The target is a DNA-packaging protein from Bacillota.

Target sequence: MALIDDVKLALRISHTAIDSDIQDVIDACLMDLKSSGIVIPDEKKEEYALVKQAVKTYCKANLGLENTESEKYQRSYDLLKQHMSLIAEFRGDSVV

Starting nanobody, numbered sequentially along the chain: EVQLVESGGGLVQAGGSLRLSCVASGITVGDAFMAWYRQPPGNERDWVATILPKGTLYADSVKGRFTVSRDNAKNTLYLQMNSLEPEDTATYYCWDLNNNIWGQGTLVTVSS

Computed backbone of the complex, before any changes:
Amino acid sequence: MALIDDVKLALRISHTAIDSDIQDVIDACLMDLKSSGIVIPDEKKEEYALVKQAVKTYCKANLGLENTESEKYQRSYDLLKQHMSLIAEFRGDSVV
Amino acid sequence: EVQLVESGGGLVQAGGSLRLSCVASGITVGDAFMAWYRQPPGNERDWVATILPKGTLYADSVKGRFTVSRDNAKNTLYLQMNSLEPEDTATYYCWDLNNNIWGQGTLVTVSS
Repeated sequence: MALIDDVKLALRISHTAIDSDIQDVIDACLMDLKSSGIVIPDEKKEEYALVKQAVKTYCKANLGLENTESEKYQRSYDLLKQHMSLIAEFRGDSVV
Repeated sequence: EVQLVESGGGLVQAGGSLRLSCVASGITVGDAFMAWYRQPPGNERDWVATILPKGTLYADSVKGRFTVSRDNAKNTLYLQMNSLEPEDTATYYCWDLNNNIWGQGTLVTVSS
């Protein structure tokens, strides 16, 4: 299932009217993770579930659909990002 | 309201085992992203394990000795700690990542 499908499910969006806006925010989230030193694992890996959760949370904070909850979701995203940075699978270890 | 309650801590001899419990309310453990952390006396909290919907990630220092499991019927997360060493002495916390809720912690003391 593509990330946009996971995001739309989490936001309870069943139409395609804002798919371009959603994808732009997804891309911004992935860039923010990478710029923070997080290596995005292959989507088939079990730890990719944390990437999906981070993206969903980032979208809730940044799509403008939940203005009163935006700060809560941003803080949750920041904590998830902080947590992911502690996990070896996200730090880009080159050793087998 | 989300609440997490750890239990099962205590004094154990080196080489021994303990099982910690984290009983959750307000969330479903089977669907949650959760973690175990520990805080050794006088030190910062250290990551121990992250619980994913399909699997678990462990810190290198505990791999092979610690195992996380769930009991969905009791809405409880477990940490099985084997081959305990004095360096494992800490207060152990469970954490709900999405809601940023911590339990109160349970103290594990490993004597030599």

All structures and binding outcomes here are computed predictions, and none has been measured in an experiment.

## Step 1: N98->V

The model says N98->V strengthens the interface with the target. In the binder's CDR3, N98 lies against target Q53 and hydrogen-bonds to it. Valine keeps the contact but cannot make the side-chain bond, so the contacts do not explain the gain. This variant becomes the running best.

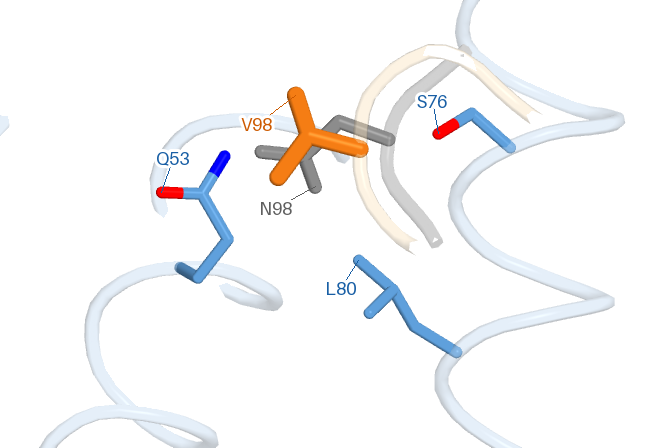
N98->V near target Q53, S76 and L80, with the old side chain in gray, the new one in orange and target residues in blue. In every panel, a dashed line is a polar contact in that particular model; the text follows the consensus of the predictions, so the two can differ.

## Step 2: N100->D

If N100->D were made, binding would probably be about the same. This CDR3 position rests against target L79 with either side chain. The two are similar in shape, and the added charge appears to find no partner. The running best is unchanged.

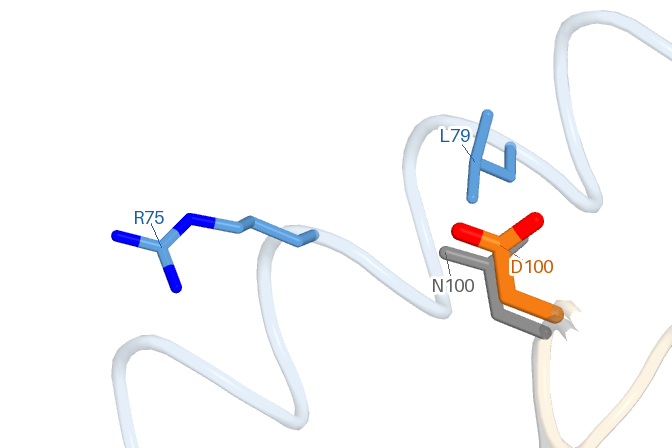
N100->D beside target R75 and L79.

## Step 3: F33->N, G55->A and L97->I

Modelled in complex with the target, the variant with F33->N, G55->A and L97->I seems a weaker binder. In CDR1, F33 covers target A49, L50 and Q53, whereas asparagine reaches only L50. In CDR3, isoleucine at 97 keeps target L80 but loses H83. In CDR2, A55 meets target E46, which glycine only grazed, while binder L52 loses that residue.

Reduced nonpolar contact is a plausible cause, though no single replacement can be blamed. None is kept.

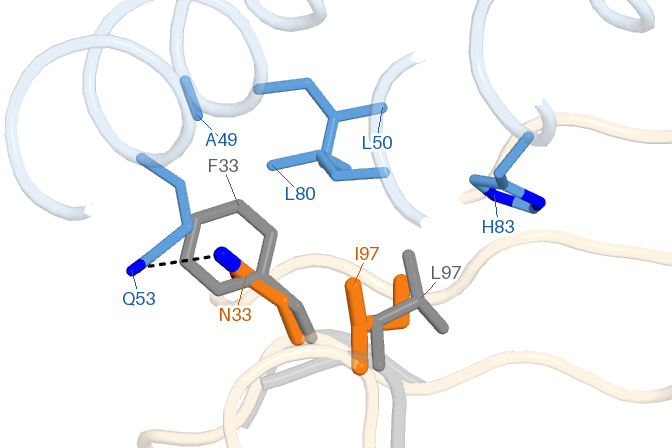
F33->N and L97->I with target A49, L50, Q53, L80 and H83.

## Step 4: G30->K, F33->L and N100->D

The predicted binding call for G30->K, F33->L and N100->D together is a gain. CDR1 position 30 has no steady target contact before or after. Leucine at 33 gives up target A49 but holds L50 and Q53 with a smaller, still hydrophobic side chain. Binder D100 now only brushes target L79. Elsewhere, binder K54 gains contact with target E46, and binder T50 loses target I87.

Leucine may fit this helix better than a rigid ring, but this step cannot divide the credit. All three replacements enter the running best.

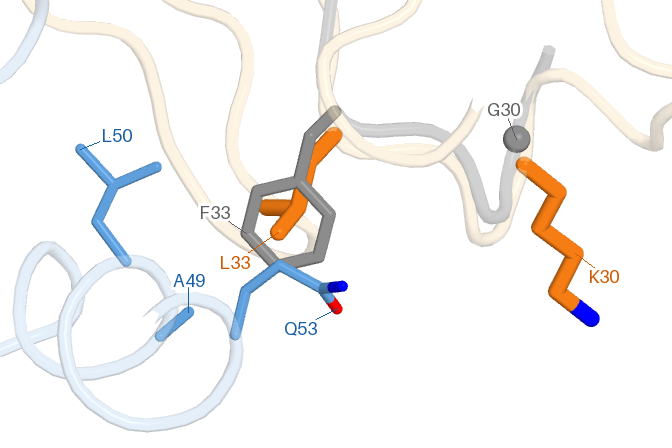
F33->L and G30->K, shown with target A49, L50 and Q53.

## Step 5: K54->D

According to the model, K54->D greatly weakens the interface. The CDR2 lysine lies against target E46, beside the equally acidic E47. Aspartate leaves E46 and only grazes target K56. The binder shifts, its L52 losing target E46 and E47 and its W47 losing target L86. Negative charge probably repels the loop from this acidic patch. K54 stays.

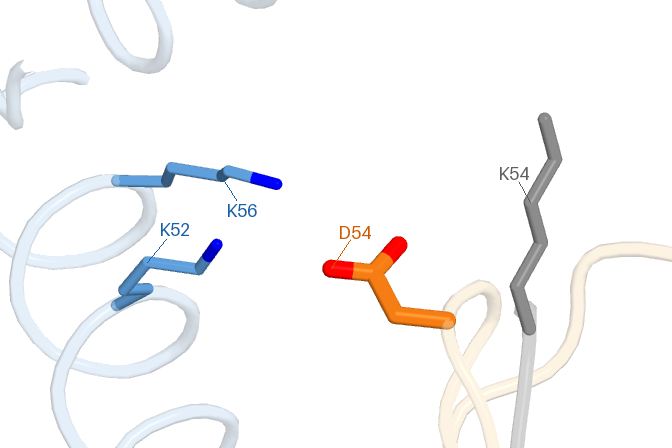
K54->D near target K52 and K56, with the old binder laid onto the new pose.

## Step 6: T50->W

With T50->W, binding would be expected to suffer badly. Framework T50 touches target L50 and H83 and hydrogen-bonds to the histidine. Tryptophan keeps both contacts and adds target L80, but the bond disappears. The pose moves, and binder Y37 and W47 both lose target L86. The large ring probably crowds a site suited to a small hydroxyl side chain. The running best keeps threonine.

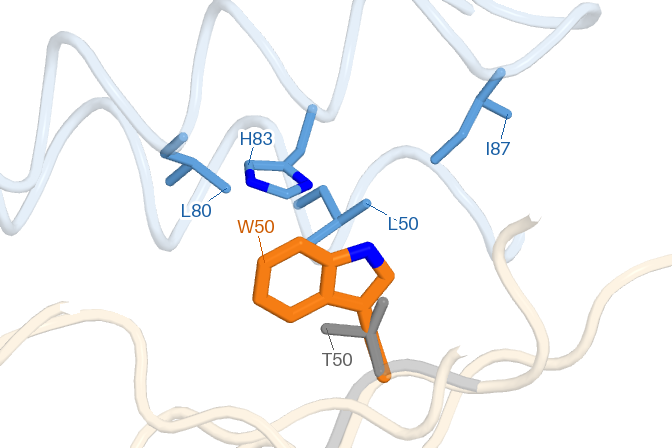
T50->W among target L50, L80, H83 and I87, with the old binder laid onto the new pose.

## Step 7: P53->L

The P53->L variant, modelled with the target, seems no different as a binder. This CDR2 position sits at the edge of the interface, where proline skims target A49 and leucine skims target E46. A backbone hydrogen bond appears between binder K54 and target E46 without evident benefit. Neither side chain at 53 seems buried enough to matter much, and proline stays.

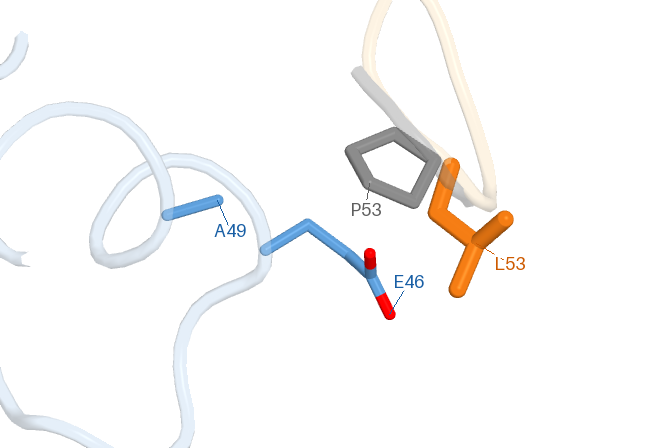
P53->L near target E46 and A49.

## Step 8: V98->N

The computed call for V98->N is a gain in binding. Valine simply rests against target Q53, while asparagine adds side-chain and backbone hydrogen bonds to it. Binder D100 also gains a hydrogen bond to target S76, although binder L52 loses target L50. The variant becomes the running best.

This reverses step 1, yet both steps are predicted improvements. Positions 30, 33 and 100 have changed in between, which suggests that the better residue at 98 depends on its surroundings.

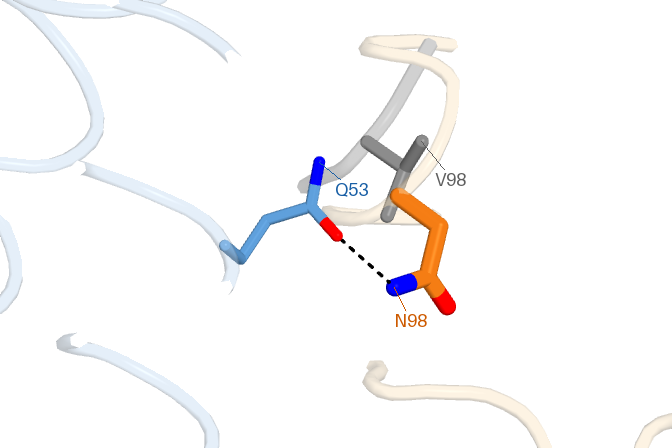
V98->N beside target Q53.

## Step 9: L97->D

The model says L97->D severely weakens the interface. Leucine in CDR3 sits against target L80, a hydrophobic pairing. With aspartate the binder cannot be placed reliably, so there are no new contacts to interpret. Burying a charge against leucine would probably be costly. The replacement is dropped.

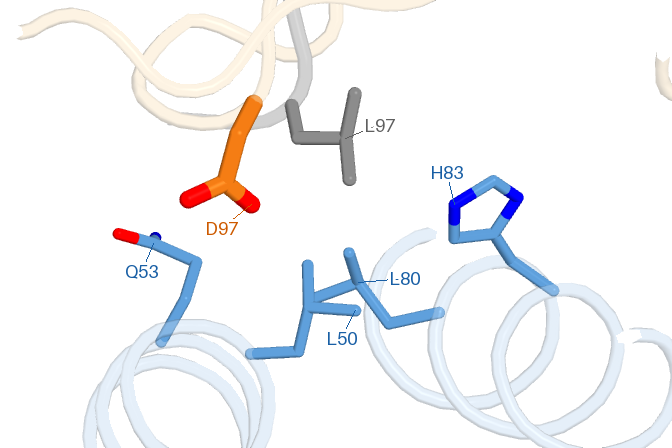
L97->D with target L50, Q53, L80 and H83, the variant laid onto the earlier design's pose.

## Step 10: L33->F, L52->F and K54->T

If L33->F, L52->F and K54->T were made, predicted binding would be heavily compromised. F33 meets target A49, L50 and Q53, as leucine does in the running best. In CDR2, F52 keeps target E46 and E47 and adds A49 and L50, while T54 hydrogen-bonds to the backbone of target E46. Binder D100 trades target S76 for a salt bridge with R75.

These contacts look favorable and do not explain the loss. Added bulk or the missing positive charge could be responsible. None of the replacements is carried forward.

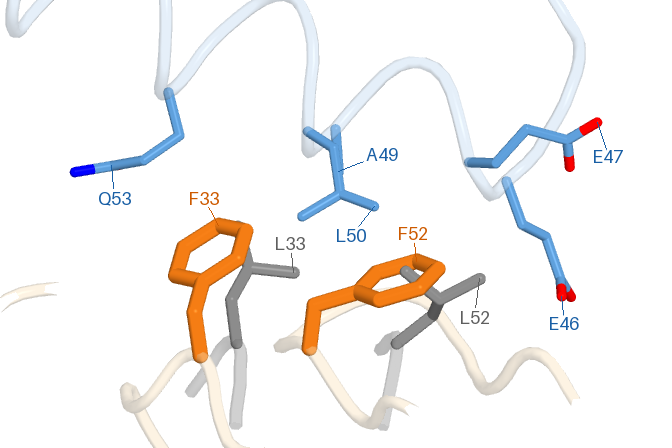
L52->F and L33->F with target E46, E47, A49, L50 and Q53.

## Step 11: L33->F

Modelled in the complex, the variant with L33->F alone appears a much weaker binder. Both side chains touch target A49, L50 and Q53, but neighboring contacts rearrange. Some form, while binder W47 loses target H83, binder T50 loses target L50, and binder K54 loses target E46.

The ring may unsettle the fit around it. Leucine stays, and this isolated comparison suggests that it contributes to the gain in step 4.

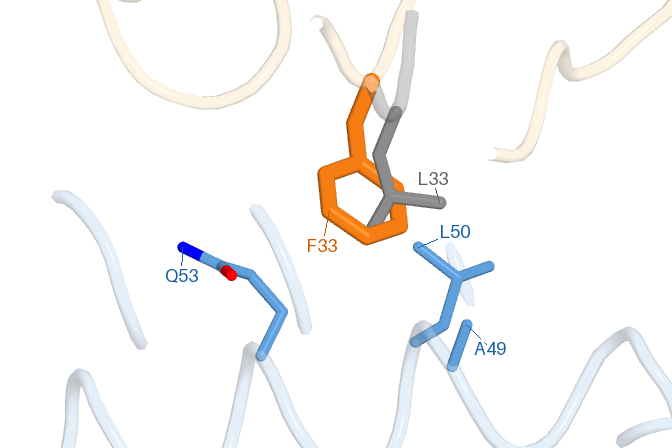
L33->F against target A49, L50 and Q53.

## Step 12: K54->N

The predicted call for K54->N is a large loss of binding. Lysine contacts target E46, whereas asparagine finds no steady partner. The pose shifts, and binder W47 again loses target L86. Since a neutral residue also fares badly, repulsion is probably only part of the story in step 5: lysine's positive charge, its reach or both seem to matter. K54 is retained.

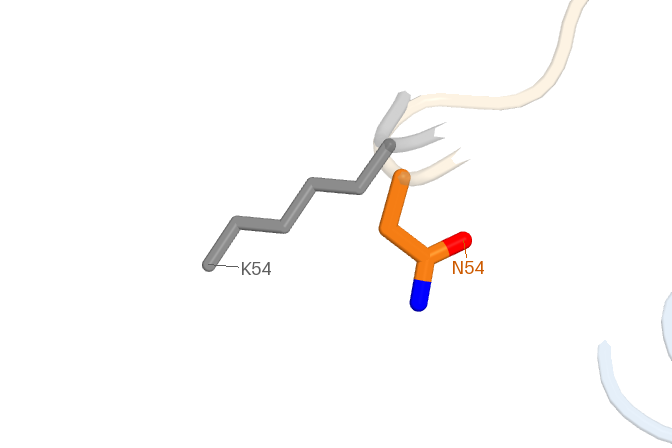
K54->N, with the old binder laid onto the new pose and no target residue close enough to draw.

## Step 13: N98->G

The model says N98->G leaves the interface about as strong as before. Glycine loses the hydrogen bonds to target Q53 and hardly reaches it, and binder D100 loses its bond to target S76. These bonds may add little overall, perhaps because water can satisfy the same groups. The running best keeps N98.

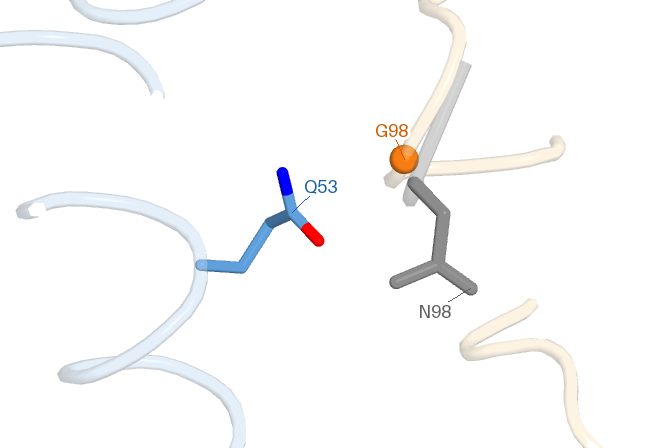
N98->G next to target Q53.

## Step 14: L97->W

Were L97->W made, binding would be expected to fall sharply. Leucine contacts target L80, while tryptophan spreads over target Q53, S76, L79 and L80 and hydrogen-bonds to the S76 backbone. However, the pose shifts: binder L33 loses target A49 and Q53, and binder W47 loses target H83. The ring seems to win its contacts by displacing the rest of the binder. L97 stays.

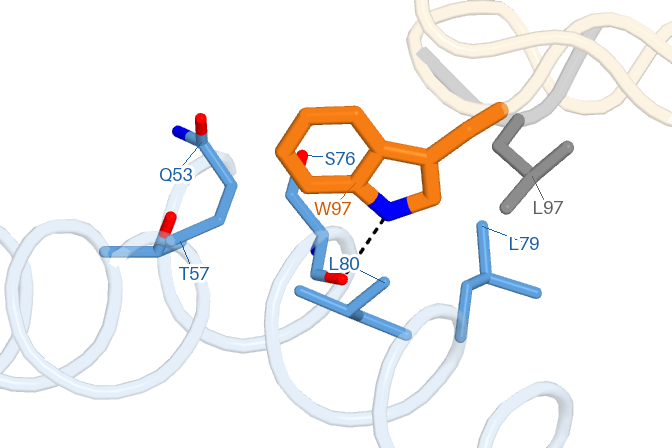
L97->W among target Q53, T57, S76, L79 and L80, with the old binder laid onto the new pose.

## Step 15: K54->D, N98->D and D100->N

The modelled variant with K54->D, N98->D and D100->N looks a far weaker binder. D54 leaves target E46 for a glancing contact with K56. D98 loses the bonds to target Q53 and only skims S76, and N100 exchanges target S76 for L79. The pose shifts too. K54->D could account for the loss, given step 5, but the other replacements may contribute. None is kept.

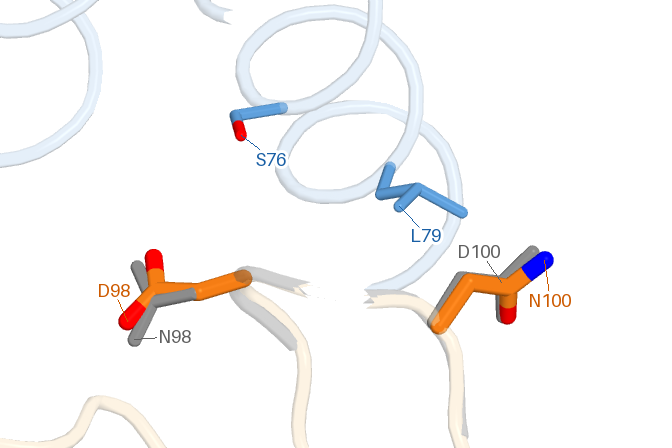
D100->N and N98->D near target S76 and L79, with the old binder laid onto the new pose.

## Step 16: P53->N, K54->Y and N98->G

The computed binding call for P53->N, K54->Y and N98->G is a large loss. N53 lacks even proline's faint contact with target A49, and G98 gives up the bonds to target Q53. Y54 still lies against target E46, which gains a backbone hydrogen bond with binder G55.

N98->G alone is neutral and position 53 tolerates leucine, so removal of the lysine is the likeliest cause, though it is not isolated here. The running best stands.

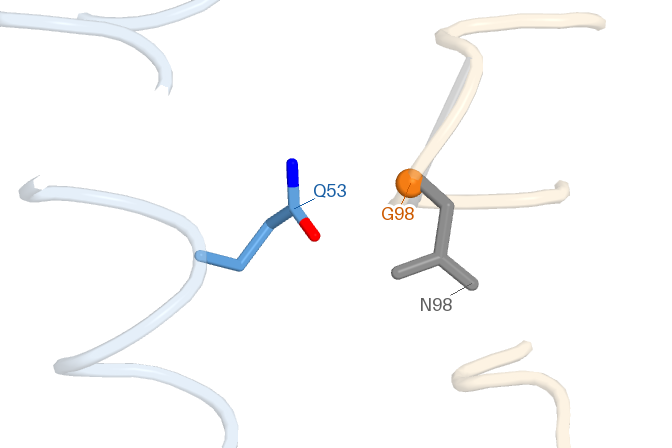
N98->G, one of this step's replacements, beside target Q53.

## The best design and what the target wants

The best design overall comes from step 8: EVQLVESGGGLVQAGGSLRLSCVASGITVKDALMAWYRQPPGNERDWVATILPKGTLYADSVKGRFTVSRDNAKNTLYLQMNSLEPEDTATYYCWDLNNDIWGQGTLVTVSS

It differs from the start by G30->K, F33->L and N100->D. It is predicted to bind far better, with a confidently modelled interface.

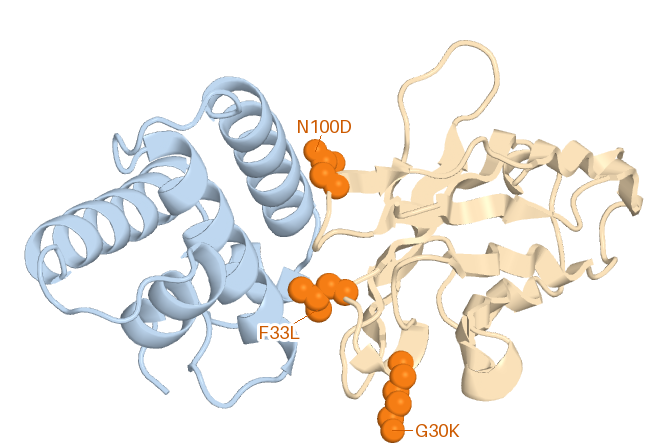
The final complex, with the target in pale blue, the binder in pale orange and side chains that differ from the start as orange spheres.

The predictions favor a binder that covers the target's helical surface around L79, L80, H83 and L86, along with the adjoining loop residue I87. Binder Y37, W47, T50, L57, W95 and L97 provide that cover, with Y37 and T50 hydrogen-bonding to target H83. Of these, only positions 50 and 97 are tested, so the case for the others rests on contacts alone.

Medium-sized hydrophobic side chains are favored at binder 33, facing target A49, L50 and Q53, and at binder 97, facing target L80. Leucine does best at both. Small, polar threonine is favored at binder 50, and lysine at binder 54 beside target E46. Binder positions 53, 98 and 100 appear more tolerant, with the preference at 98 depending on context.

The predictions argue against aromatic bulk at binder 33, 50 or 97, an acidic residue at 97, and giving up K54. Extra local contacts seem to be worth less than keeping the whole binder seated.